Q: The target is the Transposase IS200 like protein from Lacipirellulaceae, possibly a single domain of it.

Target sequence: MTPPRQHLEPTRTTWHITFGTYGTRLHGAAAPTVDRNHNQLGSPLLDPCDWRWEADRKRMNFEPRYLTSEQRVLIEASLPDICERGGWSYRTAAAQQDHVHLLVDVETAVHGEKVRRLVKRWLTQSLNPRWPLPKGAVWWAEQGSNIAVKEEAYLNRAYRYVLRQRATAAPDEA

Starting minibinder: MYPDLENMSKEKRYRYYESQLYQEILFLIQAIEEYEKNKDKPDPPELEDLLEEIKESRDEVIDTLQDYIDFVKSQ

Predicted starting complex, target first:
Amino acid sequence: MTPPRQHLEPTRTTWHITFGTYGTRLHGAAAPTVDRNHNQLGSPLLDPCDWRWEADRKRMNFEPRYLTSEQRVLIEASLPDICERGGWSYRTAAAQQDHVHLLVDVETAVHGEKVRRLVKRWLTQSLNPRWPLPKGAVWWAEQGSNIAVKEEAYLNRAYRYVLRQRATAAPDEA
Amino acid sequence: MYPDLENMSKEKRYRYYESQLYQEILFLIQAIEEYEKNKDKPDPPELEDLLEEIKESRDEVIDTLQDYIDFVKSQ
């Protein structure tokens, strides 16, 4: 069946957001991590009391996290409501065993990094009651990708790509 | 919609509160780091959104902590 044709909204920004689970390397993200952290490589040495450094050390003791089929289903079902909570227009999403994709429209002032941070936080709120993690464990990797979608051809390719990744059939919507 | 926390075993509820607090604190840290990364830029409206994100994240940490304290006291 042919997915619906997607159209860019001229007054909004469409973001393709991707992030991985804890301990997995986001496929295709390894090089951006190094490039995005260029200032970090040339930055002053971190203070031993830096609480960010301490949090990272504690997390290093856990195995990579892979999502179960049930968790993937819950994530995909939650993302439309999460987008509504944020005031954003959901297009589609997919959860794989080691990463999540979201296509979403936001007001131009809203940056994809904010969307990614809030989505991770609100998905965690959805997952934790059913699957509380061991002390010190987290669901998500710190990093991810936010691509502003500027062309309708790319939008439709990304939309079809994300649909192919889903654990569940697309929502039944009129 | 979240599962009913009151139907969890005591052990699972302790594990839930500890896990939720840890992860919420990390999200608060990330919001503060994002603010620090951007605070010297000449764009106040976006910076104001980051400050609101910090406030909301802080409030969630406090609410979860209060719920945890109440649970501990009820045991």
């Amino acid at each position: 069946m042919t997915p619906p044709r997607q159209h860019l909204e001229p007054t909004r920004t469409t973001w393709h957001i991707t992030f991985g689970t804890y301990g997995t390397r986001l496929h295709g993200a390894a090089a951006p991590t190094v490039d995005r952290n260029h200032n970090q490589l040339g930055s002053p040495l971190l203070d031993p009391c830096d609480w960010r450094w301490e949090a990272d050390r504690k997390r290093m003791n856990f195995e990579p996290r892979y999502l179960t089929s049930e968790q993937r289903v819950l994530i995909e079902a939650s993302l439309p409501d999460i987008c509504e909570r944020g005031g954003w227009s959901y297009r589609t999403a997919a959860a794989q065993q080691d990463h999540v994709h979201l296509l979403v429209d936001v007001e131009t002032a809203v940056h994809g990094e904010k969307v990614r941070r809030l989505v991770k936080r609100w998905l965690t709120q959805s997952l934790n009651p059913r699957w509380p993690l061991p002390k010190g464990a987290v669901w998500w990797a710190e990093q991810g990708s936010n691509i502003a979608v500027k062309e309708e051809a790319y939008l439709n390719r990304a939309y079809r790509y994300v649909l192919r990744q889903r654990a569940t059939a697309a929502p039944d919507e009129a | 919609m979240y599962p009913d926390l009151e139907n969890m075993s005591k052990e699972k509820r302790y594990r839930y509160y500890e896990s939720q607090l840890y992860q919420e604190i990390l999200f608060l840290i990330q919001a503060i780091e994002e603010y620090e990364k951007n605070k010297d830029k000449p764009d106040p409206p976006e910076l104001e959104d980051l400050l609101e994100e910090i406030k909301e994240s802080r409030d969630e940490v406090i609410d979860t902590l209060q719920d945890y304290i109440d649970f501990v006291k009820s045991q």

A: All structures and binding outcomes here are computed, not measured.

Q: The first candidate has aspartate in place of the binder's Glu60, a helix 3 residue that forms salt bridges with the target's Arg85 and Arg121 and a hydrogen bond with its Gln125. What happens?

A: Predicted binding is improved, making this the best design so far. Asp60 gives up Arg85 but keeps Arg121 and Gln125, and the binder's Glu53 now meets the target's Leu118. The shorter acid may let the helix settle more snugly.

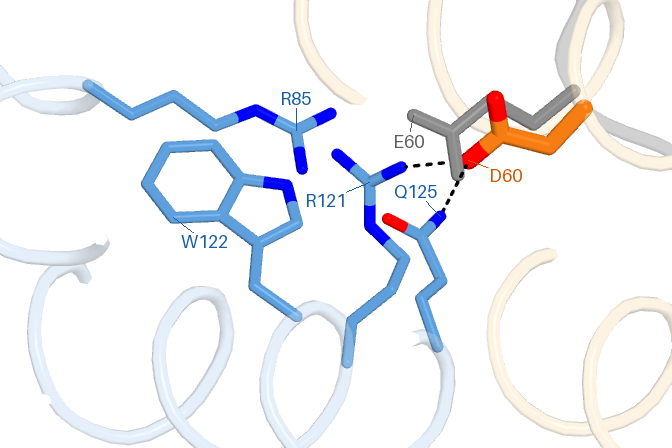
Aspartate in place of Glu60 near the target's Arg85, Arg121 and Gln125, with the old side chain gray, the new one orange and target residues blue. Throughout, dashed lines are the polar contacts of just the one model drawn; the description keeps to bonds found in a majority of the models.

Q: On that design, what about glutamate in place of Tyr16 and tyrosine in place of Glu18, both in helix 2?

A: Tyr16 rests against the target's Asn128, Pro129 and Pro132, while Glu18 has no lasting contact. The modelled interaction gets much weaker, with no reliable placement of the binder. Replacing a ring on that proline-rich surface with a charge is the likelier cause, though the changes are not separated.

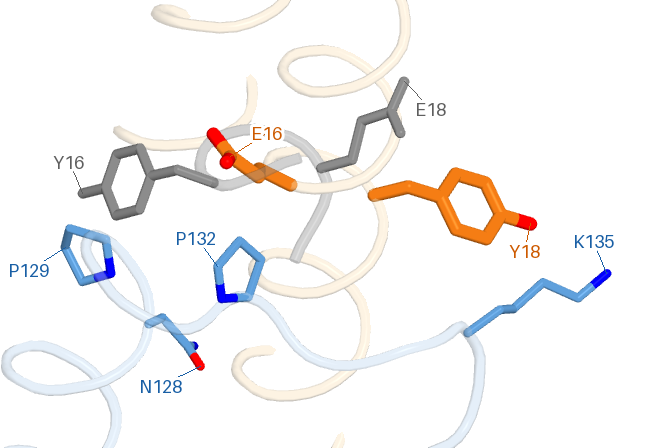
Glutamate in place of Tyr16 and tyrosine in place of Glu18, with the target's Asn128, Pro129, Pro132 and Lys135.

Q: And asparagine in place of Met1, at the binder's tip?

A: Met1 makes no consistent contact with the target, and predicted binding is essentially unchanged. Asn1 finds no partner either, and is not kept.

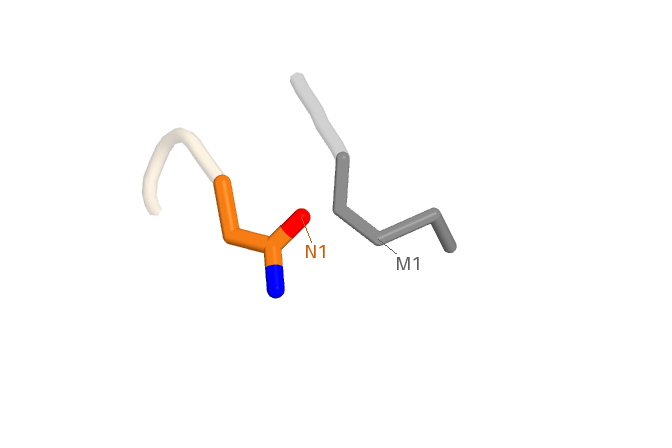
Asparagine in place of Met1, with no target residue near enough to draw.

Q: What about alanine in place of Glu18, asparagine in place of Phe27 and phenylalanine in place of Gln30?

A: Glu18 is free, Phe27 lies against the target's Lys120, Arg121 and Thr124, and Gln30 against its Arg117. This candidate is expected to be a far weaker binder, and its position is uncertain. Asparagine probably cannot cover the long lysine and arginine stems as a ring does, but the other changes may contribute.

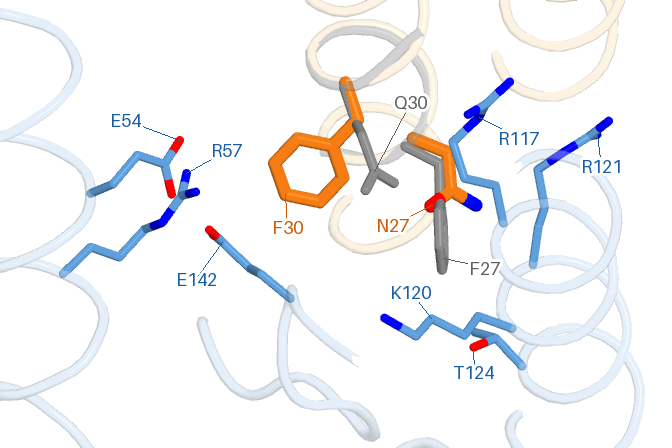
Asparagine in place of Phe27 and phenylalanine in place of Gln30, overlaid on the earlier pose beside the target's Arg117, Lys120, Arg121 and Thr124.

Q: Suppose the binder has glutamine in place of Tyr22, asparagine in place of Gln23 and tryptophan in place of Leu26.

A: Tyr22 covers the target's Gly136 and Val138, and Leu26 grazes Val138. Gln23 touches the target's Thr124 and Val138 and hydrogen-bonds to its Asn128 and Trp139 backbone. Predicted binding is reduced. The binder shifts: Gln22 and Asn23 bond to the target loop's backbone, and Trp26 reaches the target's Trp140. Asn23 misses Asn128, however, and contacts with the target's Arg117 and Leu118 are lost, which may outweigh the gains.

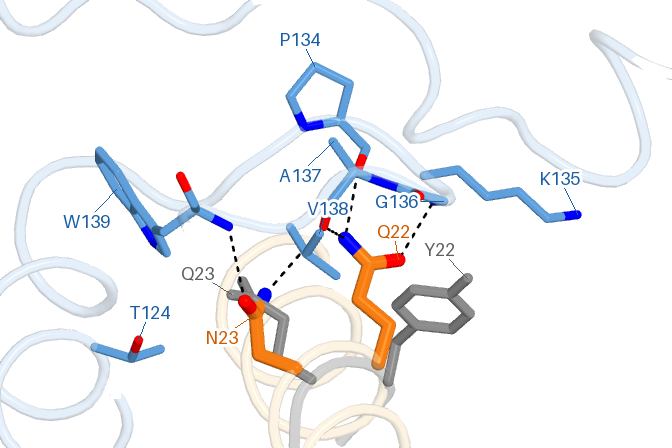
Glutamine in place of Tyr22 and asparagine in place of Gln23, with the target's Thr124 and Pro134 through Trp139.

Q: How does leucine in place of Gln30 fare alone?

A: Gln30 leans on the target's Arg117, and the change is predicted to weaken binding sharply. Leu30 holds no lasting contact, suggesting that a polar tip suits this charged neighbour better.

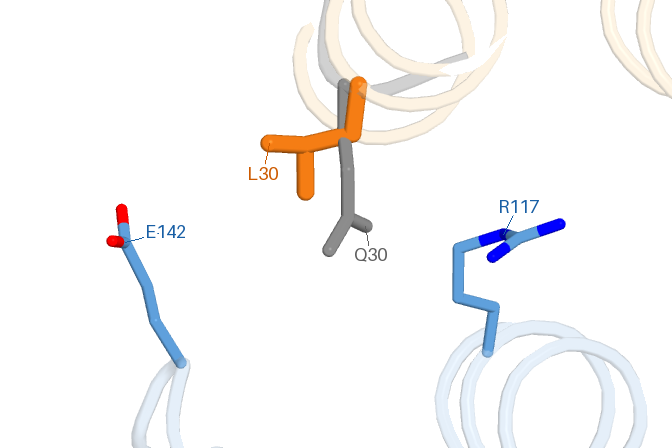
Leucine in place of Gln30, near the target's Arg117 and Glu142.

Q: And valine in place of Leu26, which only brushes the target's Val138?

A: The modelled interaction gets weaker. Val26 brushes the same residue, so its own contacts do not explain this. Elsewhere, the binder's Gln30 leaves the target's Arg117, and its Glu33 nears the like-charged target Glu142. Valine, a poorer helix former, may disturb helix 2.

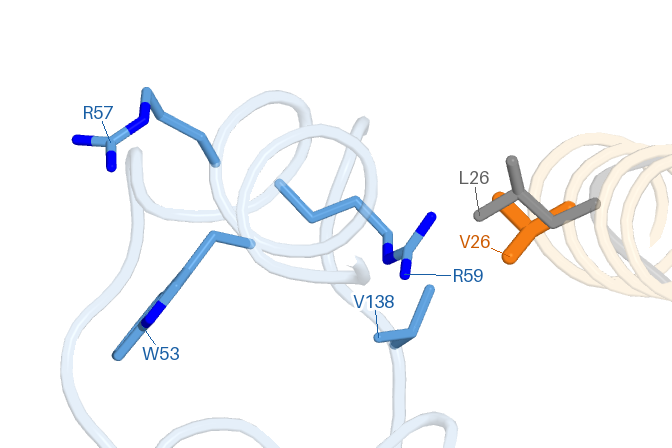
Valine in place of Leu26, with the target's Trp53, Arg57, Arg59 and Val138.

Q: What about glycine in place of Pro3 and aspartate in place of Glu53?

A: Pro3, in helix 1, touches the target's Pro129. Glu53, in helix 3, pairs with its Arg117 and touches its Leu118. Predicted binding is greatly reduced. Gly3 hardly reaches Pro129, and Asp53 keeps the salt bridge but loses Leu118. The binder's Gln30 contact and Glu34 salt bridge with Arg117 also go. Either shortened side chain could be responsible.

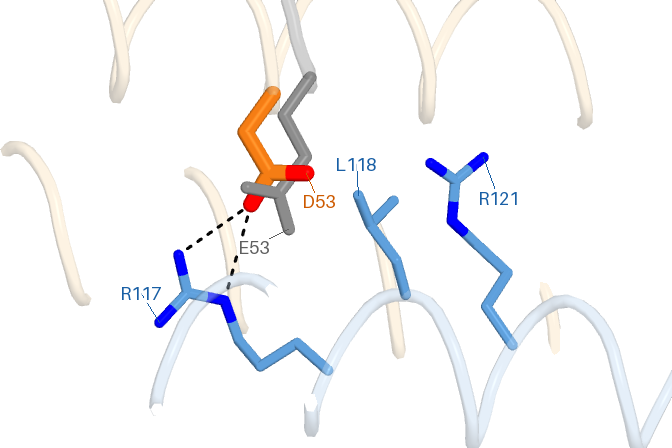
Aspartate in place of Glu53, with the target's Arg117, Leu118 and Arg121.

Q: And tryptophan in place of both Met8 and Glu53?

A: Met8, in a binder loop, sits against the target's Pro129, and Glu53 meets its Arg117 and Leu118. A much weaker binder is expected, with no dependable docking arrangement. The bulky rings may not fit, and the acid facing Arg117 is gone.

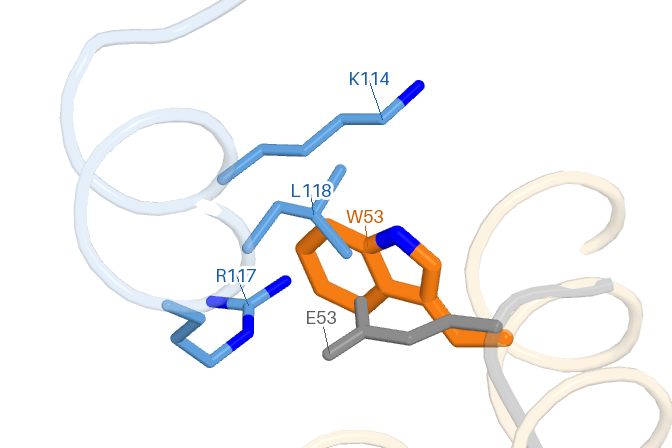
Tryptophan in place of Glu53, overlaid on the earlier pose with the target's Lys114, Arg117 and Leu118.

Q: What follows from isoleucine in place of Asp4, glutamine in place of Arg15 and glutamate in place of Gln30?

A: Asp4 has no regular partner, Arg15 lies along the target's Pro132 to Pro134 and bonds to the Pro132 backbone, and Gln30 touches its Arg117. Together these are predicted to strengthen binding, and all carry forward. Ile4 settles against the target's Pro129 and Arg130, Gln15 bonds to the backbone of both Pro132 and Leu133, and Glu30 stays on Arg117. Added nonpolar contact, backbone bonding and a better charge match could each help.

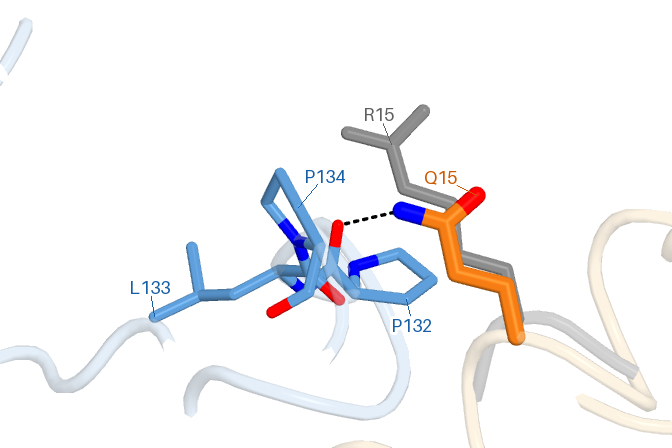
Glutamine in place of Arg15, with the target's Pro132, Leu133 and Pro134.

Q: From there, what about leucine in place of Tyr16, glutamine in place of Phe27 and arginine in place of Glu33?

A: Tyr16 and Phe27 cover the target's patches around Pro129 and Arg121, while Glu33 skims its Trp51 and Arg52. The modelled interaction gets far weaker, and the binder cannot be placed with confidence. Losing both aromatic rings is a plausible cause, though Arg33 might also be repelled by Arg52.

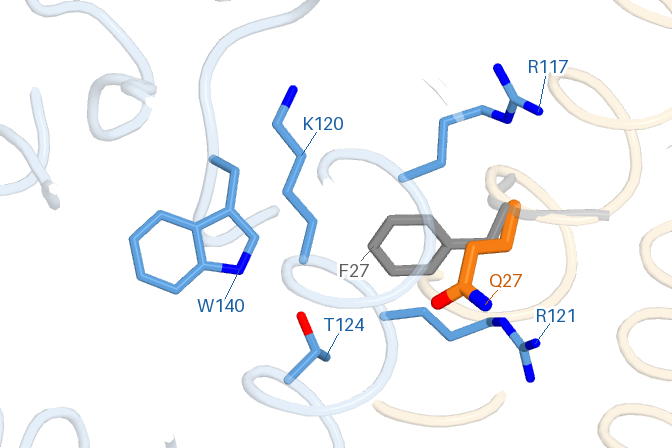
Glutamine in place of Phe27, overlaid on the earlier pose with the target's Lys120, Arg121 and Thr124.

Q: And aspartate in place of Tyr22, which covers the target's Gly136 and Val138?

A: Predicted binding is reduced. Asp22 gains a salt bridge with the target's Lys135, but the ring's packing disappears, as do the binder's Ser19 contact with the target's Leu133 and its Gln23 bond to Trp139. An exposed charge pair seems a poor substitute for that fit.

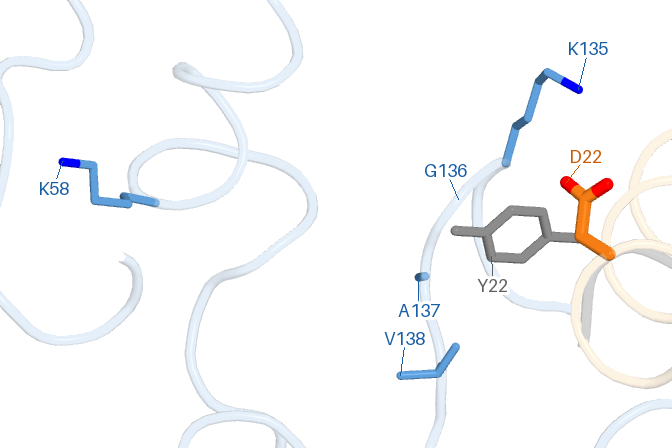
Aspartate in place of Tyr22, with the target's Lys135, Gly136 and Val138.

Q: How about alanine in place of Pro45 and serine in place of Asp49, in helix 3?

A: Pro45 is clear of the target, and Asp49 scarcely reaches its Lys114. This candidate is expected to be a stronger binder and becomes the best design so far. Ser49 hydrogen-bonds to Lys114, and the binder's Ser19 to the target's Asn128. Those bonds may explain it, though Ala45, still without contacts, could help through the helix's shape.

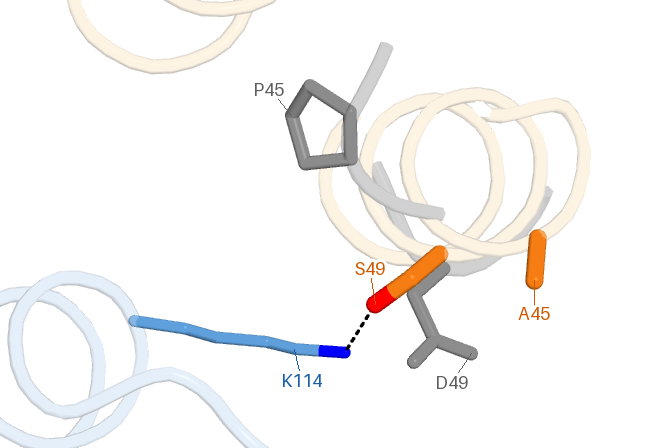
Serine in place of Asp49 and alanine in place of Pro45, with the target's Lys114.

Q: What if tyrosine goes in place of Leu26, Phe27 and Glu53?

A: Leu26 grazes the target's Val138, Phe27 meets its Lys120, Arg121 and Thr124, and Glu53 its Arg117 and Leu118. This is predicted to weaken binding greatly. Tyr26 bonds to the target's Glu142 and Tyr27 to Thr124, but Tyr27 leaves Lys120, and Tyr53 packs without a salt bridge. The binder's Gln15 also loses the target's Leu133. The new contacts apparently do not repay these losses.

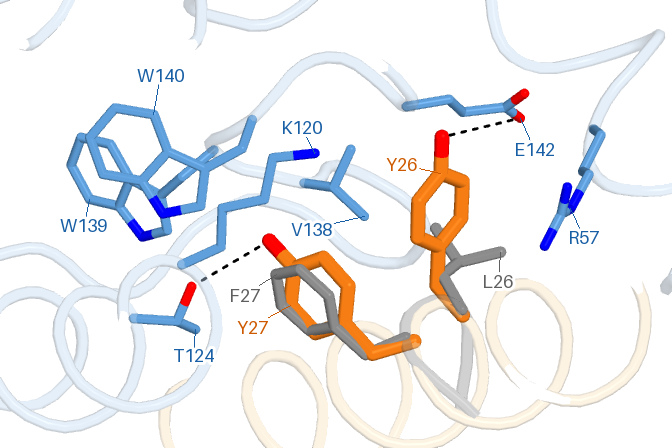
Tyrosine in place of Leu26 and Phe27, with the old binder overlaid on the new pose near the target's Lys120, Thr124, Val138 and Glu142.

Q: And leucine in place of Glu24, with lysine in place of Leu26?

A: The originals lightly touch the target's Gln125 and Val138, respectively. Predicted binding is about the same, so neither change stays. Leu24 rests on the target's Arg121 and Gln125, and Lys26 on Val138, but the binder's Ser19 loses its bond to Asn128, perhaps cancelling any gain.

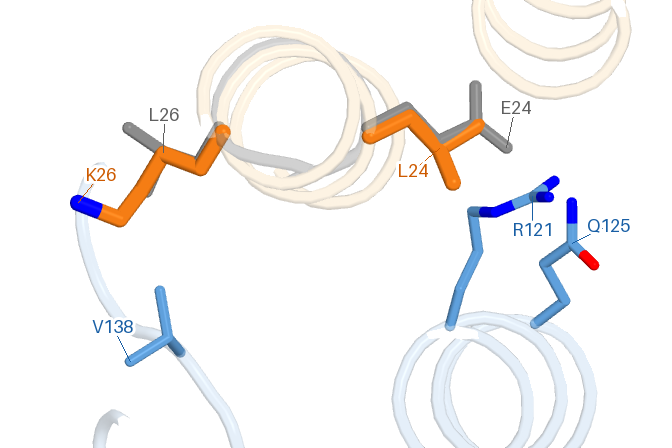
Leucine in place of Glu24 and lysine in place of Leu26, with the target's Arg121, Gln125 and Val138.

Q: What about glutamate in place of Pro3 and aspartate in place of Glu34?

A: Pro3 now has no lasting contact, and Glu34 touches the target's Arg117 near its Glu113. The modelled interaction holds level, and neither change is kept. Glu3 stays free. Asp34 forms a salt bridge with Arg117 but remains near Glu113, whose repulsion may limit the benefit.

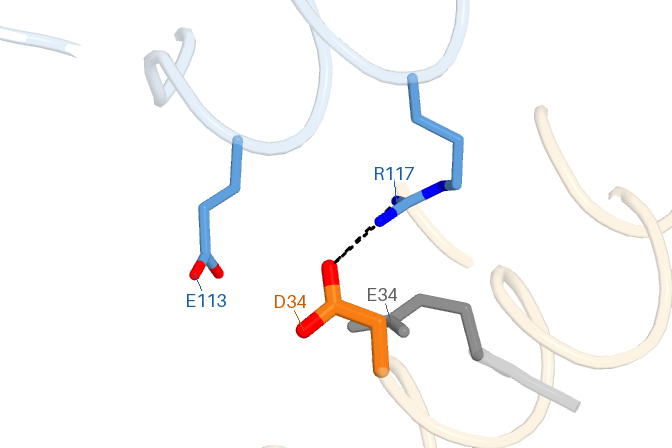
Aspartate in place of Glu34, with the target's Glu113 and Arg117.

Q: And tyrosine in place of both Ser19 and Glu24, with valine in place of Ser57?

A: Ser19 bonds to the target's Asn128 and touches its Leu133, while Glu24 and Ser57 skim its Gln125 and Arg121. Predicted binding is sharply reduced, with no trustworthy arrangement of the complex. A ring may crowd Ser19's small space, but no change is isolated.

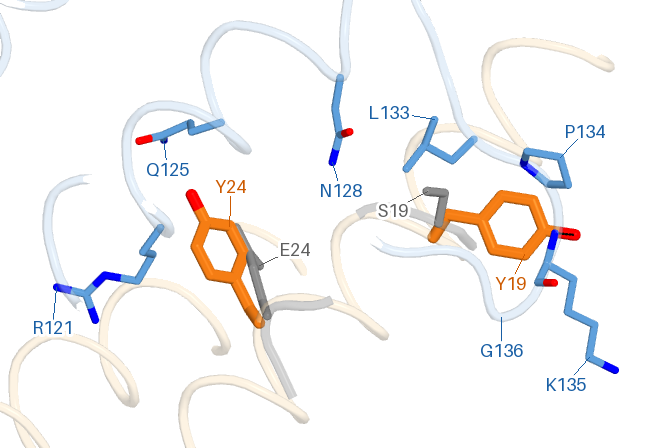
Tyrosine in place of Ser19 and Glu24, with the target's Arg121, Gln125, Asn128 and Leu133.

Q: Which design comes out best overall?

A: The one carrying Ile4, Gln15, Glu30, Ala45, Ser49 and Asp60. It is expected to be a much stronger binder than the start, and its interface is confidently modelled.

Final sequence: MYPILENMSKEKRYQYYESQLYQEILFLIEAIEEYEKNKDKPDPAELESLLEEIKESRDDVIDTLQDYIDFVKSQ

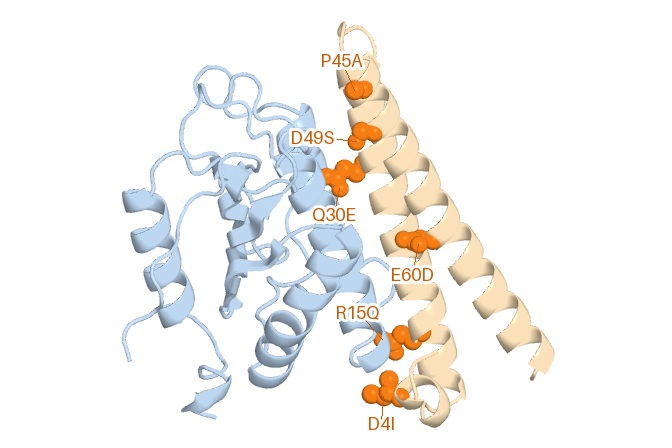
The final complex, with the target pale blue, the binder pale orange and side chains that differ from the start as orange spheres.

Q: What does this target want from a binder?

A: The predictions favor nonpolar side chains, the binder's Ile4, Met8 and Tyr16, on the target's Pro129 patch, with aromatic Tyr22 on its Val138 loop and Phe27 against its Lys120 and Arg121. Between them, neutral polar Gln15, Ser19, Gln20 and Gln23 bond to the target's Asn128 and loop backbone. The target's basic helix suits the binder's Glu30 and Glu53 at Arg117, short acidic Asp60 at Arg121, and small Ser49 at Lys114.

They disfavor leucine at binder position 30, valine at 26 and aspartate at 22. Removing the rings at 16 or 27, replacing Glu53 and enlarging Ser19 also look risky, although those changes appear only in combinations.